# Design review: a nanobody against an HK97 gp10 family phage protein

The starting design is a nanobody (VHH) that lays CDR2 and CDR3 across several strands and an adjoining loop of its target, an HK97 gp10 family phage protein from the TACK group. All structures and binding effects described here are computed predictions, not experimental measurements.

Target sequence: MSRLTEVLKLVREILGEHEPIIEVIEHSLRDDREYLNIKMTIERKNAVIMIREYVREGNIVAYGYYFRTAGHEEWWDNRPHHREVPTYPDHEHVDGKIEPLKGRSIEEFLRHLGELLEE

Starting design: QVQLVESGGRLVQTGGSLRLSCAASGDTLSKYSVGWFRQAPGKEREFVAAIYQFRGGTYYADSVAGRFTISRDNAKNTVALQMNSLKPEDTAIYYCAAARMENIDELAEYWGQGTQVTVSS

Structure prediction before any mutation:
């Protein structure tokens, strides 16, 4: 099962009631590497979600999970430029601030979004 | 696939300025995070600057911050590095690299062949 398929299953299970419109911007599967870039929109909430993962040998080596609504923006990533946070390289950006990451998996991110979307 | 070609490297005096360009063919460079790296003789390659695909942020090594500016021109399919207040320590071969993710050093799919910058005393 590709990582893309796993991620789409989680989206359906966790956010399916919000009826996200899903667009696979890019999916590349080559040797032991997989790259995915998914955009999702939830129109009734004016929400945009972007999911990017780079997988090598079954391990998520790099990720970027993004969420935006009116008045709120956050993203979780493992970019190497924020060494001051305890979860380096894993960290989150919430409304212009860099915070220690609450979770590190796509499932945790999606469940977090499910909570935000119910507010 | 993507081919990256750097240009603009030359000999300049200390305190001078230089603009490097990284031109891409075979794909749209806006899909990639792009970084500049440099390697001086006898040293390991080091990060210089990056411009990210996601949200367009720019990042610089401490040694060049305030002196160098990275920029992207999607219409020309290029990324440039403006280098001001050059020092002899900036002497190196400069490479551009492109990756789908922001961890460019580790995950670059494409590298240019490099352009030599020499800063004389």
């Amino acid at each position: 099962m590709s990582r893309l398929t796993e991620v789409l299953k989680l989206v359906r299970e966790i956010l399916g009631e919000h009826e996200p419109i899903i667009e696979v911007i890019e999916h590349s599967l080559r040797d032991d590497r997989e790259y995915l870039n998914i955009k999702m929109t939830i129109e009734r909430k004016n929400a945009v979600i972007m999911i990017r993962e780079y997988v090598r040998e079954g391990n998520i080596v790099a990720y970027g999970y993004y969420f935006r609504t009116a008045g709120h923006e956050e993203w979780w990533d493992n970019r190497p430029h924020h060494r001051e946070v305890p979860t380096y390289p894993d960290h989150e950006h919430v409304d212009g601030k860099i915070e220690p990451l609450k979770g590190r998996s796509i499932e945790e991110f999606l469940r977090h979004l499910g909570e935000l979307l119910e507010e | 696939q993507v081919q990256l070609v750097e240009s603009g490297g030359r000999l300049v005096q200390t305190g001078g300025s230089l603009r490097l360009s990284c031109a891409a063919s075979g794909d749209t460079l806006s899909k990639y995070s792009v970084g500049w790296f440099r390697q001086a003789p006898g040293k390991e390659r080091e990060f210089v600057a990056a411009i990210y695909q996601f949200r367009g942020g720019t990042y610089y090594a401490d040694s060049v911050a305030g002196r160098f500016t990275i920029s992207r021109d999607n219409a020309k399919n290029t990324v440039a590095l403006q280098m001001n207040s050059l020092k002899p320590e900036d002497t190196a071969i400069y490479y551009c690299a492109a990756a789908r993710m922001e961890n460019i050093d580790e995950l670059a799919e494409y590298w240019g062949q490099g352009t030599q910058v020499t800063v004389s005393s």

Numbering is sequential along each chain and follows no antibody scheme. In CDR2, binder Tyr52 and Tyr59 meet target His81, Phe54 rests on target Arg52 and Tyr66, and Arg55 pairs with target Glu73. In CDR3, binder Arg100 and Glu102 form salt bridges with target Glu26 and Arg52 respectively, while binder Met101 and Leu107 cover a patch around target Tyr54. Each trial is made from the parent sequence, the best design up to that point, and compared with it.

## 1. G57S

G57S leaves predicted binding essentially unchanged. Neither glycine nor serine at this CDR2 position holds a steady contact with the target, so the added hydroxyl appears to have no partner. Binder Arg55 loses its packing against target Tyr66 at no evident cost. The edit is not kept.

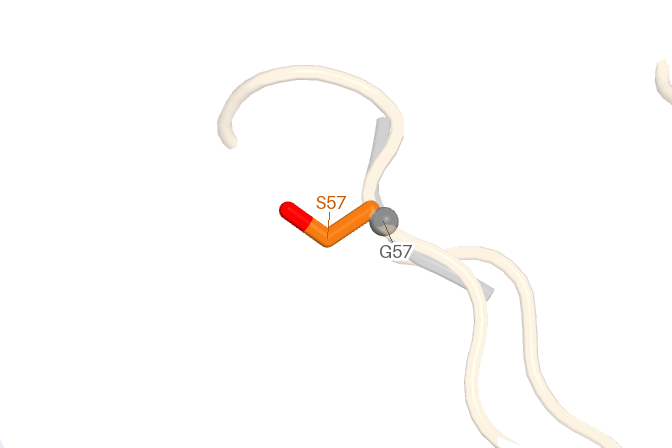
G57S, with the old residue in gray and the new in orange; target residues, blue in close-ups, are too distant to be drawn here. Only one of the repeated predictions is pictured each time, with dashes for its possible hydrogen bonds; the text goes by what most predictions agree on, which may be fewer bonds.

## 2. R100Y+E102D

The predicted effect of R100Y+E102D is strongly negative. Both edits alter CDR3 salt bridges: tyrosine removes the charge facing target Glu26, and aspartate shortens the reach toward target Arg52. The variant cannot be placed reliably on the target, and neither edit can be blamed separately. The parent sequence stands.

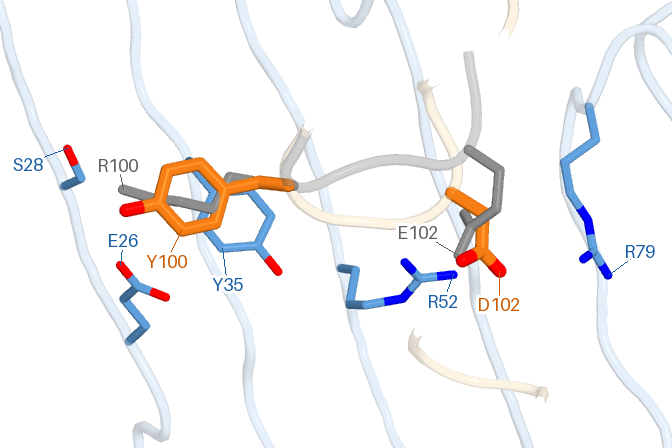
R100Y+E102D laid onto the parent sequence's pose, with target Glu26, Ser28, Tyr35, Arg52 and Arg79.

## 3. R55G+N103H

R55G+N103H reduces predicted binding and is dropped. Glycine removes the side chain that engages target Tyr66, Glu73 and Trp75, while histidine replaces an asparagine that only grazes target Ala62 and the Asn78–Pro80 loop. Losing the arginine is a plausible cause, but the edits come together and the variant's binding geometry is uncertain.

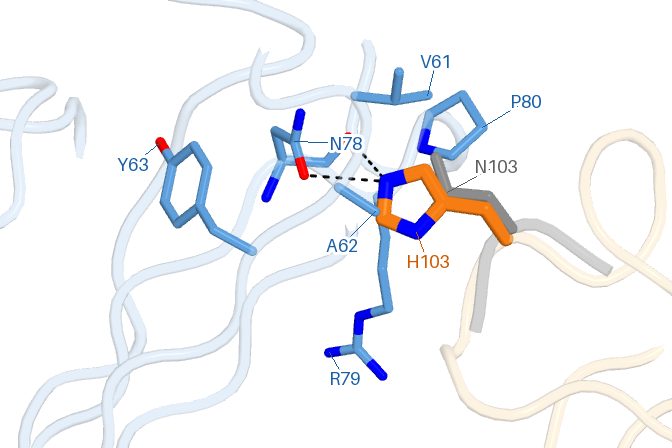
N103H beside target Ala62, Asn78, Arg79 and Pro80.

## 4. Q53K+E102W

With Q53K+E102W, predicted binding is greatly reduced, and the pair is discarded. Tryptophan replaces the acid paired with target Arg52 with a bulky neutral ring, and lysine adds positive charge where binder Gln53 brushes that same arginine. Either could spoil the local charge balance, though there is no dependable pose to check this against.

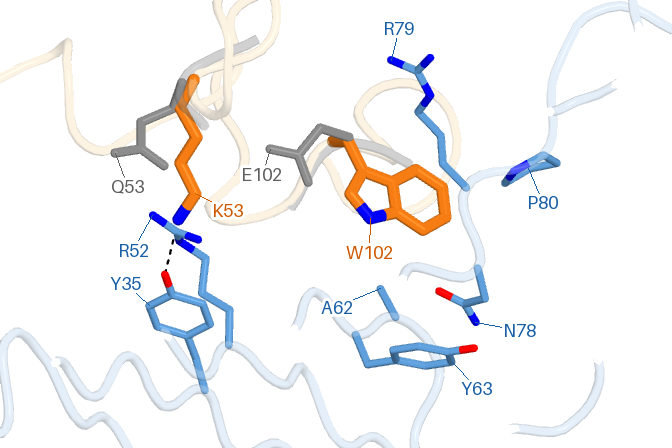
Q53K+E102W among target residues including Tyr35, Arg52 and Arg79.

## 5. Q53W

Q53W has a roughly neutral predicted effect. The indole lies against target Arg52, which the glutamine hardly reaches. Aromatic rings often sit well on arginine, yet the added contact brings no clear benefit here, and the parent sequence keeps Gln53.

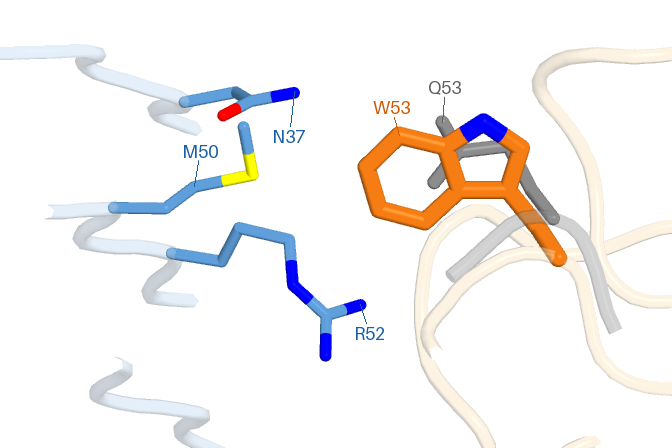
Q53W with target Asn37, Met50 and Arg52.

## 6. L29F+N103Y

Predicted binding is reduced by L29F+N103Y, so neither edit is kept. Binder Tyr103 turns a glancing contact into packing against target Ala62, Asn78, Arg79 and Pro80, with hydrogen bonds to Asn78 and the loop backbone. Binder position 29, in CDR1, has no steady target contact before or after. These contacts do not explain the loss; either larger side chain might strain its own loop.

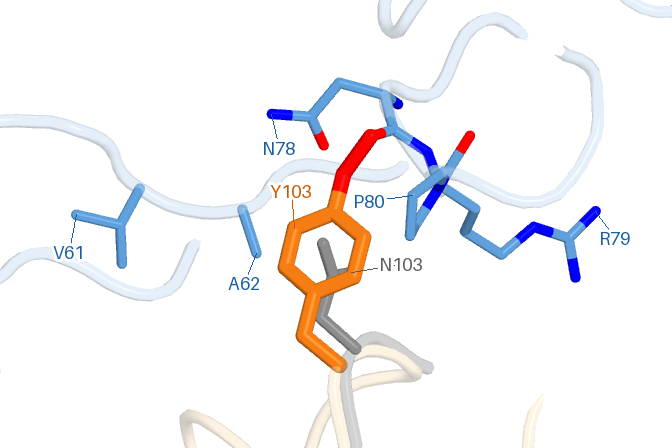
N103Y with target Val61, Ala62, Asn78, Arg79 and Pro80.

## 7. R55G

On its own, R55G has a strongly negative predicted effect. Binder Arg55 forms a salt bridge with target Glu73, hydrogen-bonds to Tyr66 and lies against both Tyr66 and Trp75. With glycine, no reliable pose emerges. An acid beside aromatic rings probably suits arginine's flat, charged head, and glycine may also loosen CDR2. Arg55 stays.

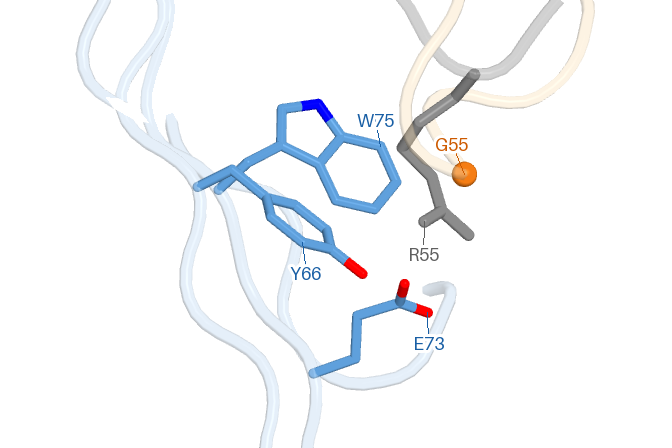
R55G with target Tyr66, Glu73 and Trp75.

## 8. Y52L+E102D

Y52L+E102D reduces predicted binding and is set aside. Binder Leu52 still touches target Arg79 but loses the tyrosine's packing and hydrogen bond with target His81. Binder Asp102 preserves both the salt bridge to target Arg52 and the contact with Arg79. This points toward the lost His81 interaction, although a cost from the shorter acid cannot be excluded.

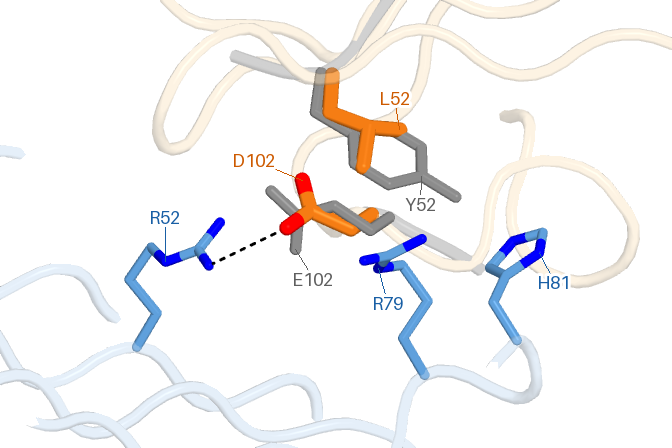
Y52L+E102D with target Arg52, Arg79 and His81.

## 9. M101F+L107D

Predicted binding falls sharply with M101F+L107D. In the parent sequence, which is retained, Met101 nestles among target Tyr35, Arg52, Tyr54, Ala62 and Tyr63, and Leu107 covers target Tyr54 and Val61. A rigid ring may not fit where flexible methionine does, and aspartate puts charge against a largely nonpolar surface. Both remain inferences, since the variant has no trustworthy pose.

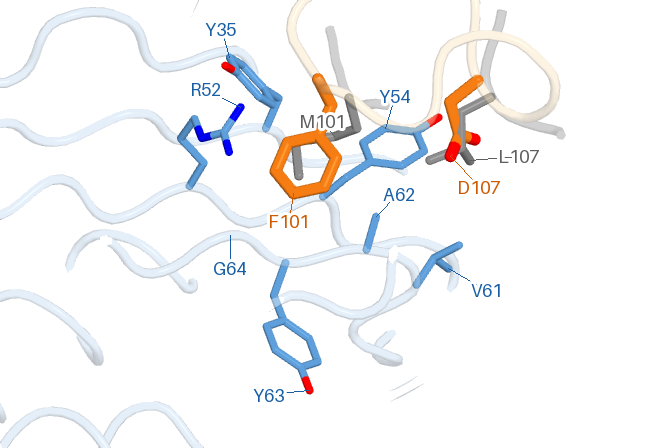
M101F+L107D with target Tyr35, Arg52, Tyr54 and Val61 through Gly64.

## 10. E106P

The predicted effect of E106P is negative, and the glutamate stays. Binder Glu106 only skims target Arg56 and Val61, and proline makes no lasting contact. So little contact is lost that the cause may lie in proline's restriction of the CDR3 backbone.

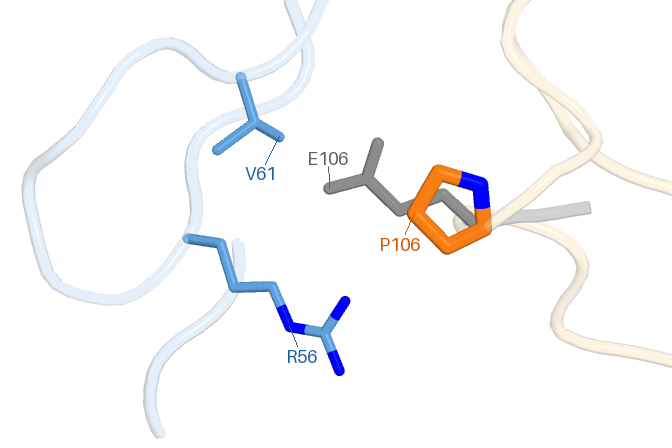
E106P near target Arg56 and Val61.

## 11. R100Y

R100Y alone improves predicted binding. Binder Tyr100 gives up the salt bridge to target Glu26, but lies across Glu26, Ser28 and Tyr35 and hydrogen-bonds to Ser28. The pose shifts: binder Lys31 now pairs with target Glu26, and binder Glu109 gains a salt bridge to target Arg33 and a hydrogen bond to Tyr54. Binder Tyr52 and Glu102 lose their packing against target Arg79.

The ring seems to fit the strand surface while letting other residues supply the charge pairs. The loss in trial 2 therefore probably reflects E102D or the combination. R100Y enters the parent sequence.

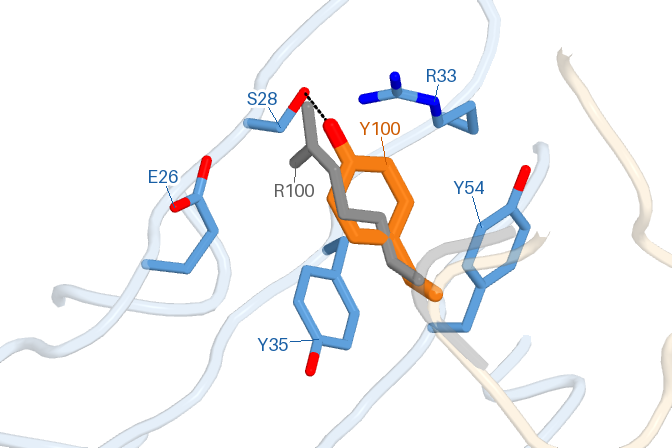
R100Y with target Glu26, Ser28, Arg33, Tyr35 and Tyr54.

## 12. Y59F+E106I

After Y59F+E106I, predicted binding is about the same. Binder Tyr59 rests on target Val85 in the current parent sequence; the pose shifts in the variant, leaving Phe59 in faint contact with target His81. Binder Ile106 only brushes target Arg56, as the glutamate does, along with Val61. Both positions look peripheral, and neither edit is adopted.

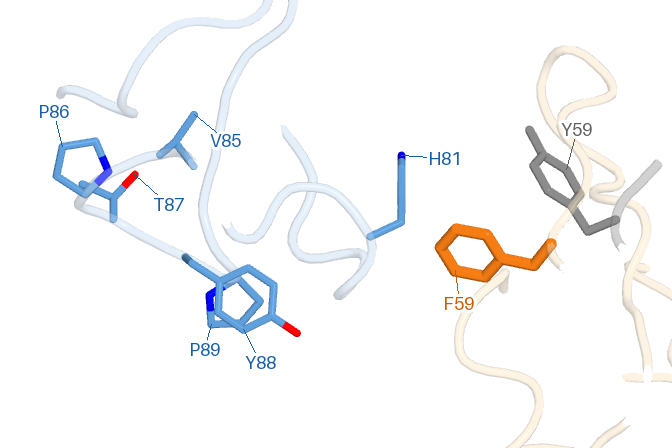
Y59F with target His81 and Val85 through Pro89.

## 13. F54Y+L107I

F54Y+L107I greatly reduces predicted binding and is rejected. One edit adds a hydroxyl to the ring lying against target Arg52 and Tyr66; the other moves the branch point of the side chain covering target Tyr54 and Val61. Even these conservative changes leave the pose uncertain, which suggests a tight shape requirement at one site or both.

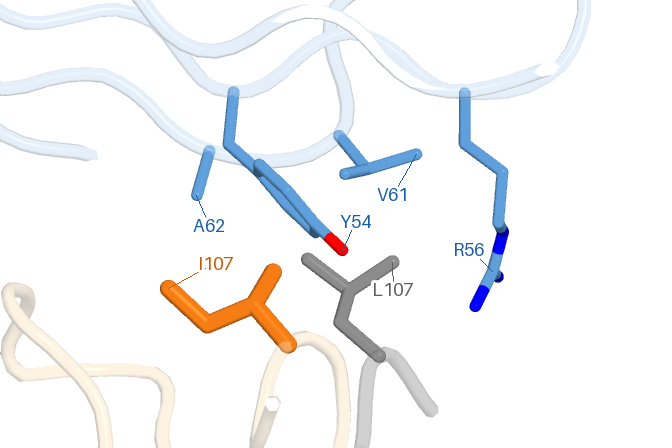
L107I with target Tyr54, Arg56, Val61 and Ala62.

## 14. L107A

L107A has a large negative predicted effect. Alanine is probably too short to cover target Tyr54 and Val61 as leucine does, and the variant finds no convincing placement. This single edit shows that the modelled interface depends on binder Leu107, which is retained.

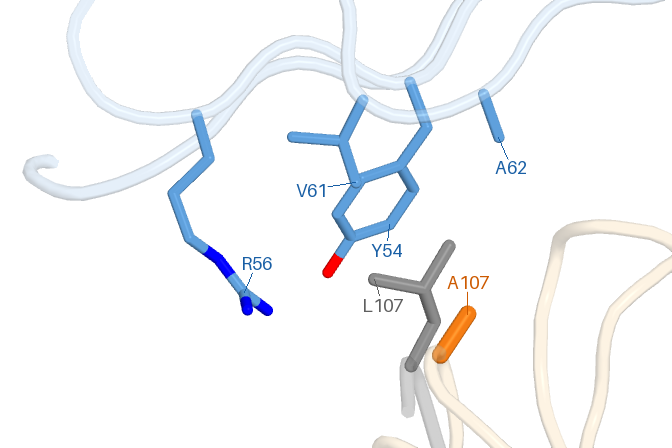
L107A laid onto the parent sequence's pose, with target Tyr54, Arg56, Val61 and Ala62.

## 15. Y32F+D105E

The predicted effect of Y32F+D105E is positive, and both edits join the parent sequence. The first removes a hydroxyl in CDR1 and the second lengthens an acid in CDR3, but neither position steadily touches the target before or after. Binder Glu102 regains its contact with target Arg79. Direct contacts at the edited sites do not explain the gain; a subtle change in loop shape is possible, and neither edit can be credited alone.

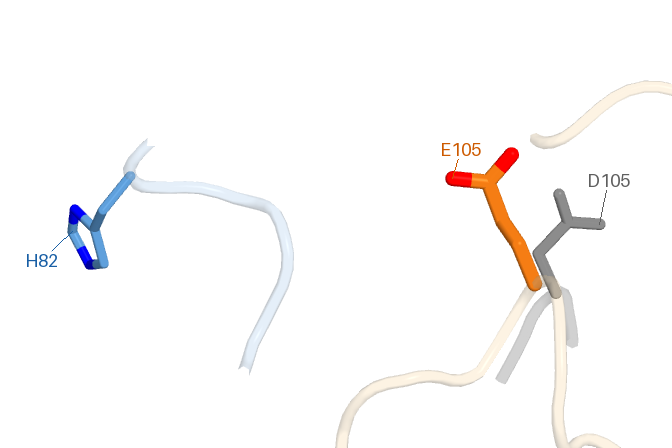
D105E with target His82.

## 16. Y52R+L107F

Predicted binding is much reduced with Y52R+L107F, so the parent sequence is unchanged. Arginine replaces the ring that hydrogen-bonds to target His81 and may bring positive charge near target Arg79. Phenylalanine may crowd the leucine's site on target Tyr54 and Val61. The pose is unresolved, and the two effects cannot be separated.

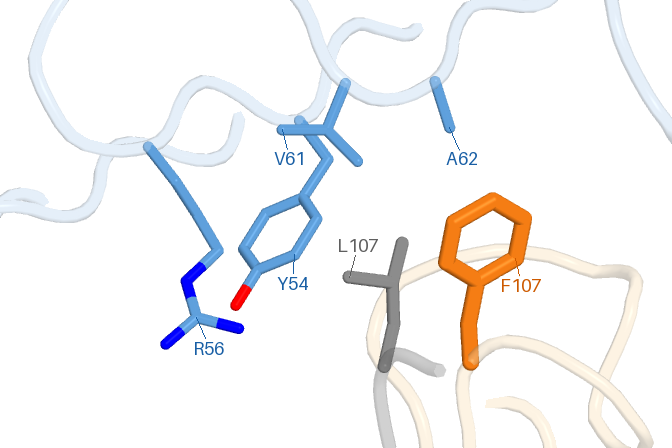
L107F with target Tyr54, Arg56, Val61 and Ala62.

## 17. Y100R

The reversion Y100R strongly reduces predicted binding. Arginine recovers its salt bridge with target Glu26 and still meets Tyr35, but no longer lies against Ser28. Binder Lys31 loses its pairing with Glu26, and binder Glu109 loses its bridges to target Arg30 and Arg33. Contacts gained by binder Arg55 with target Tyr66, and binder Asn103 with target Pro80, do not compensate. Tyr100 stays, its value apparently tied to the salt bridges around it.

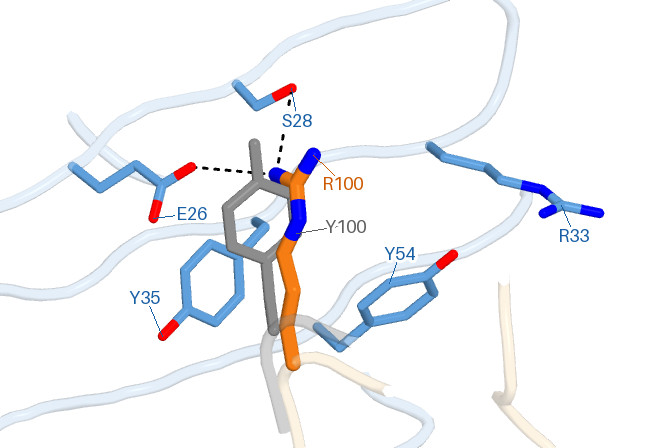
Y100R with target Glu26, Ser28, Arg33, Tyr35 and Tyr54.

## 18. Y100R+E102N

For Y100R+E102N the predicted effect is strongly negative, and neither edit is kept. Binder Arg100 engages target Glu26, Ser28 and Tyr35, but neutral Asn102 hardly reaches target Arg52 and Arg79. Binder Lys31, Glu106 and Glu109 lose salt bridges to target Glu26, Arg56 and Arg30 respectively, while CDR2 picks up contacts with target Arg52, Glu73 and Arg79. Because Y100R is so costly alone, the share due to E102N is unclear.

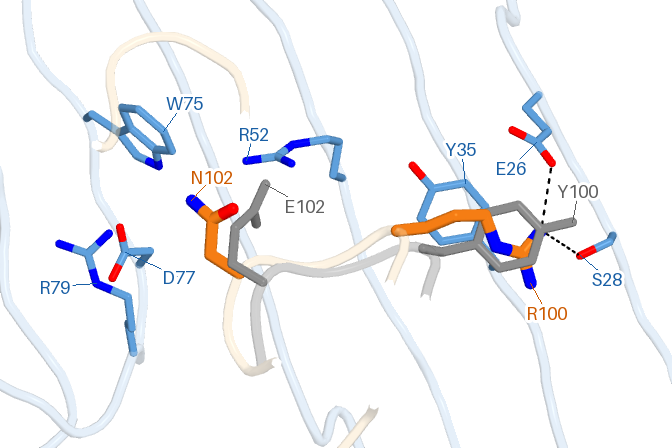
Y100R+E102N with target residues including Glu26, Ser28, Tyr35, Arg52 and Arg79.

## The resulting design and what the target wants

The best design overall is R100Y+Y32F+D105E. Its predicted binding is greatly improved over the start, and its modelled interface is moderately confident.

Final design: QVQLVESGGRLVQTGGSLRLSCAASGDTLSKFSVGWFRQAPGKEREFVAAIYQFRGGTYYADSVAGRFTISRDNAKNTVALQMNSLKPEDTAIYYCAAAYMENIEELAEYWGQGTQVTVSS

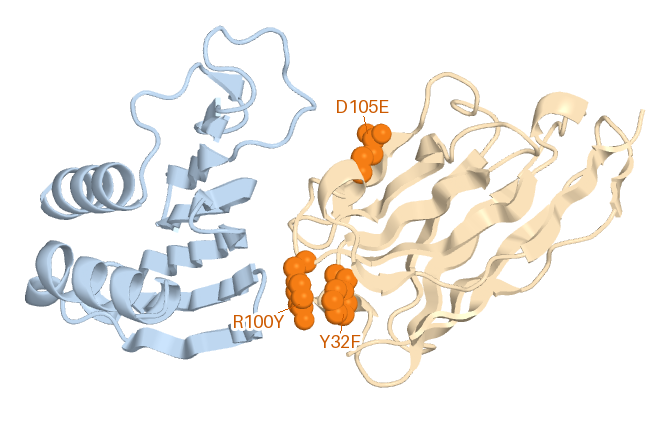
The final complex, with the target in pale blue, the binder in pale orange and side chains that differ from the start as orange spheres.

In CDR3, the predictions favor tyrosine at binder position 100, over target Glu26, Ser28 and Tyr35, and leucine at 107, on target Tyr54 and Val61. In CDR2 they favor arginine at 55, beside target Glu73 and Trp75. Single edits support each of these choices.

Paired edits argue less directly for keeping the binder's flexible Met101, acidic Glu102 opposite target Arg52, and aromatic Tyr52 and Phe54. Around this core, the favored pose pairs binder Lys31 with target Glu26, and binder Glu109 with target Arg30 and Arg33. Binder Phe32 and Glu105 are favored as a pair.

The predictions disfavor glycine at binder position 55, arginine at 100, proline at 106 and every tested variant that replaces Leu107. Extra aromatic contact at binder positions 53 and 103 brings no predicted gain in the variants tried, so a larger footprint alone is a poor guide for this target.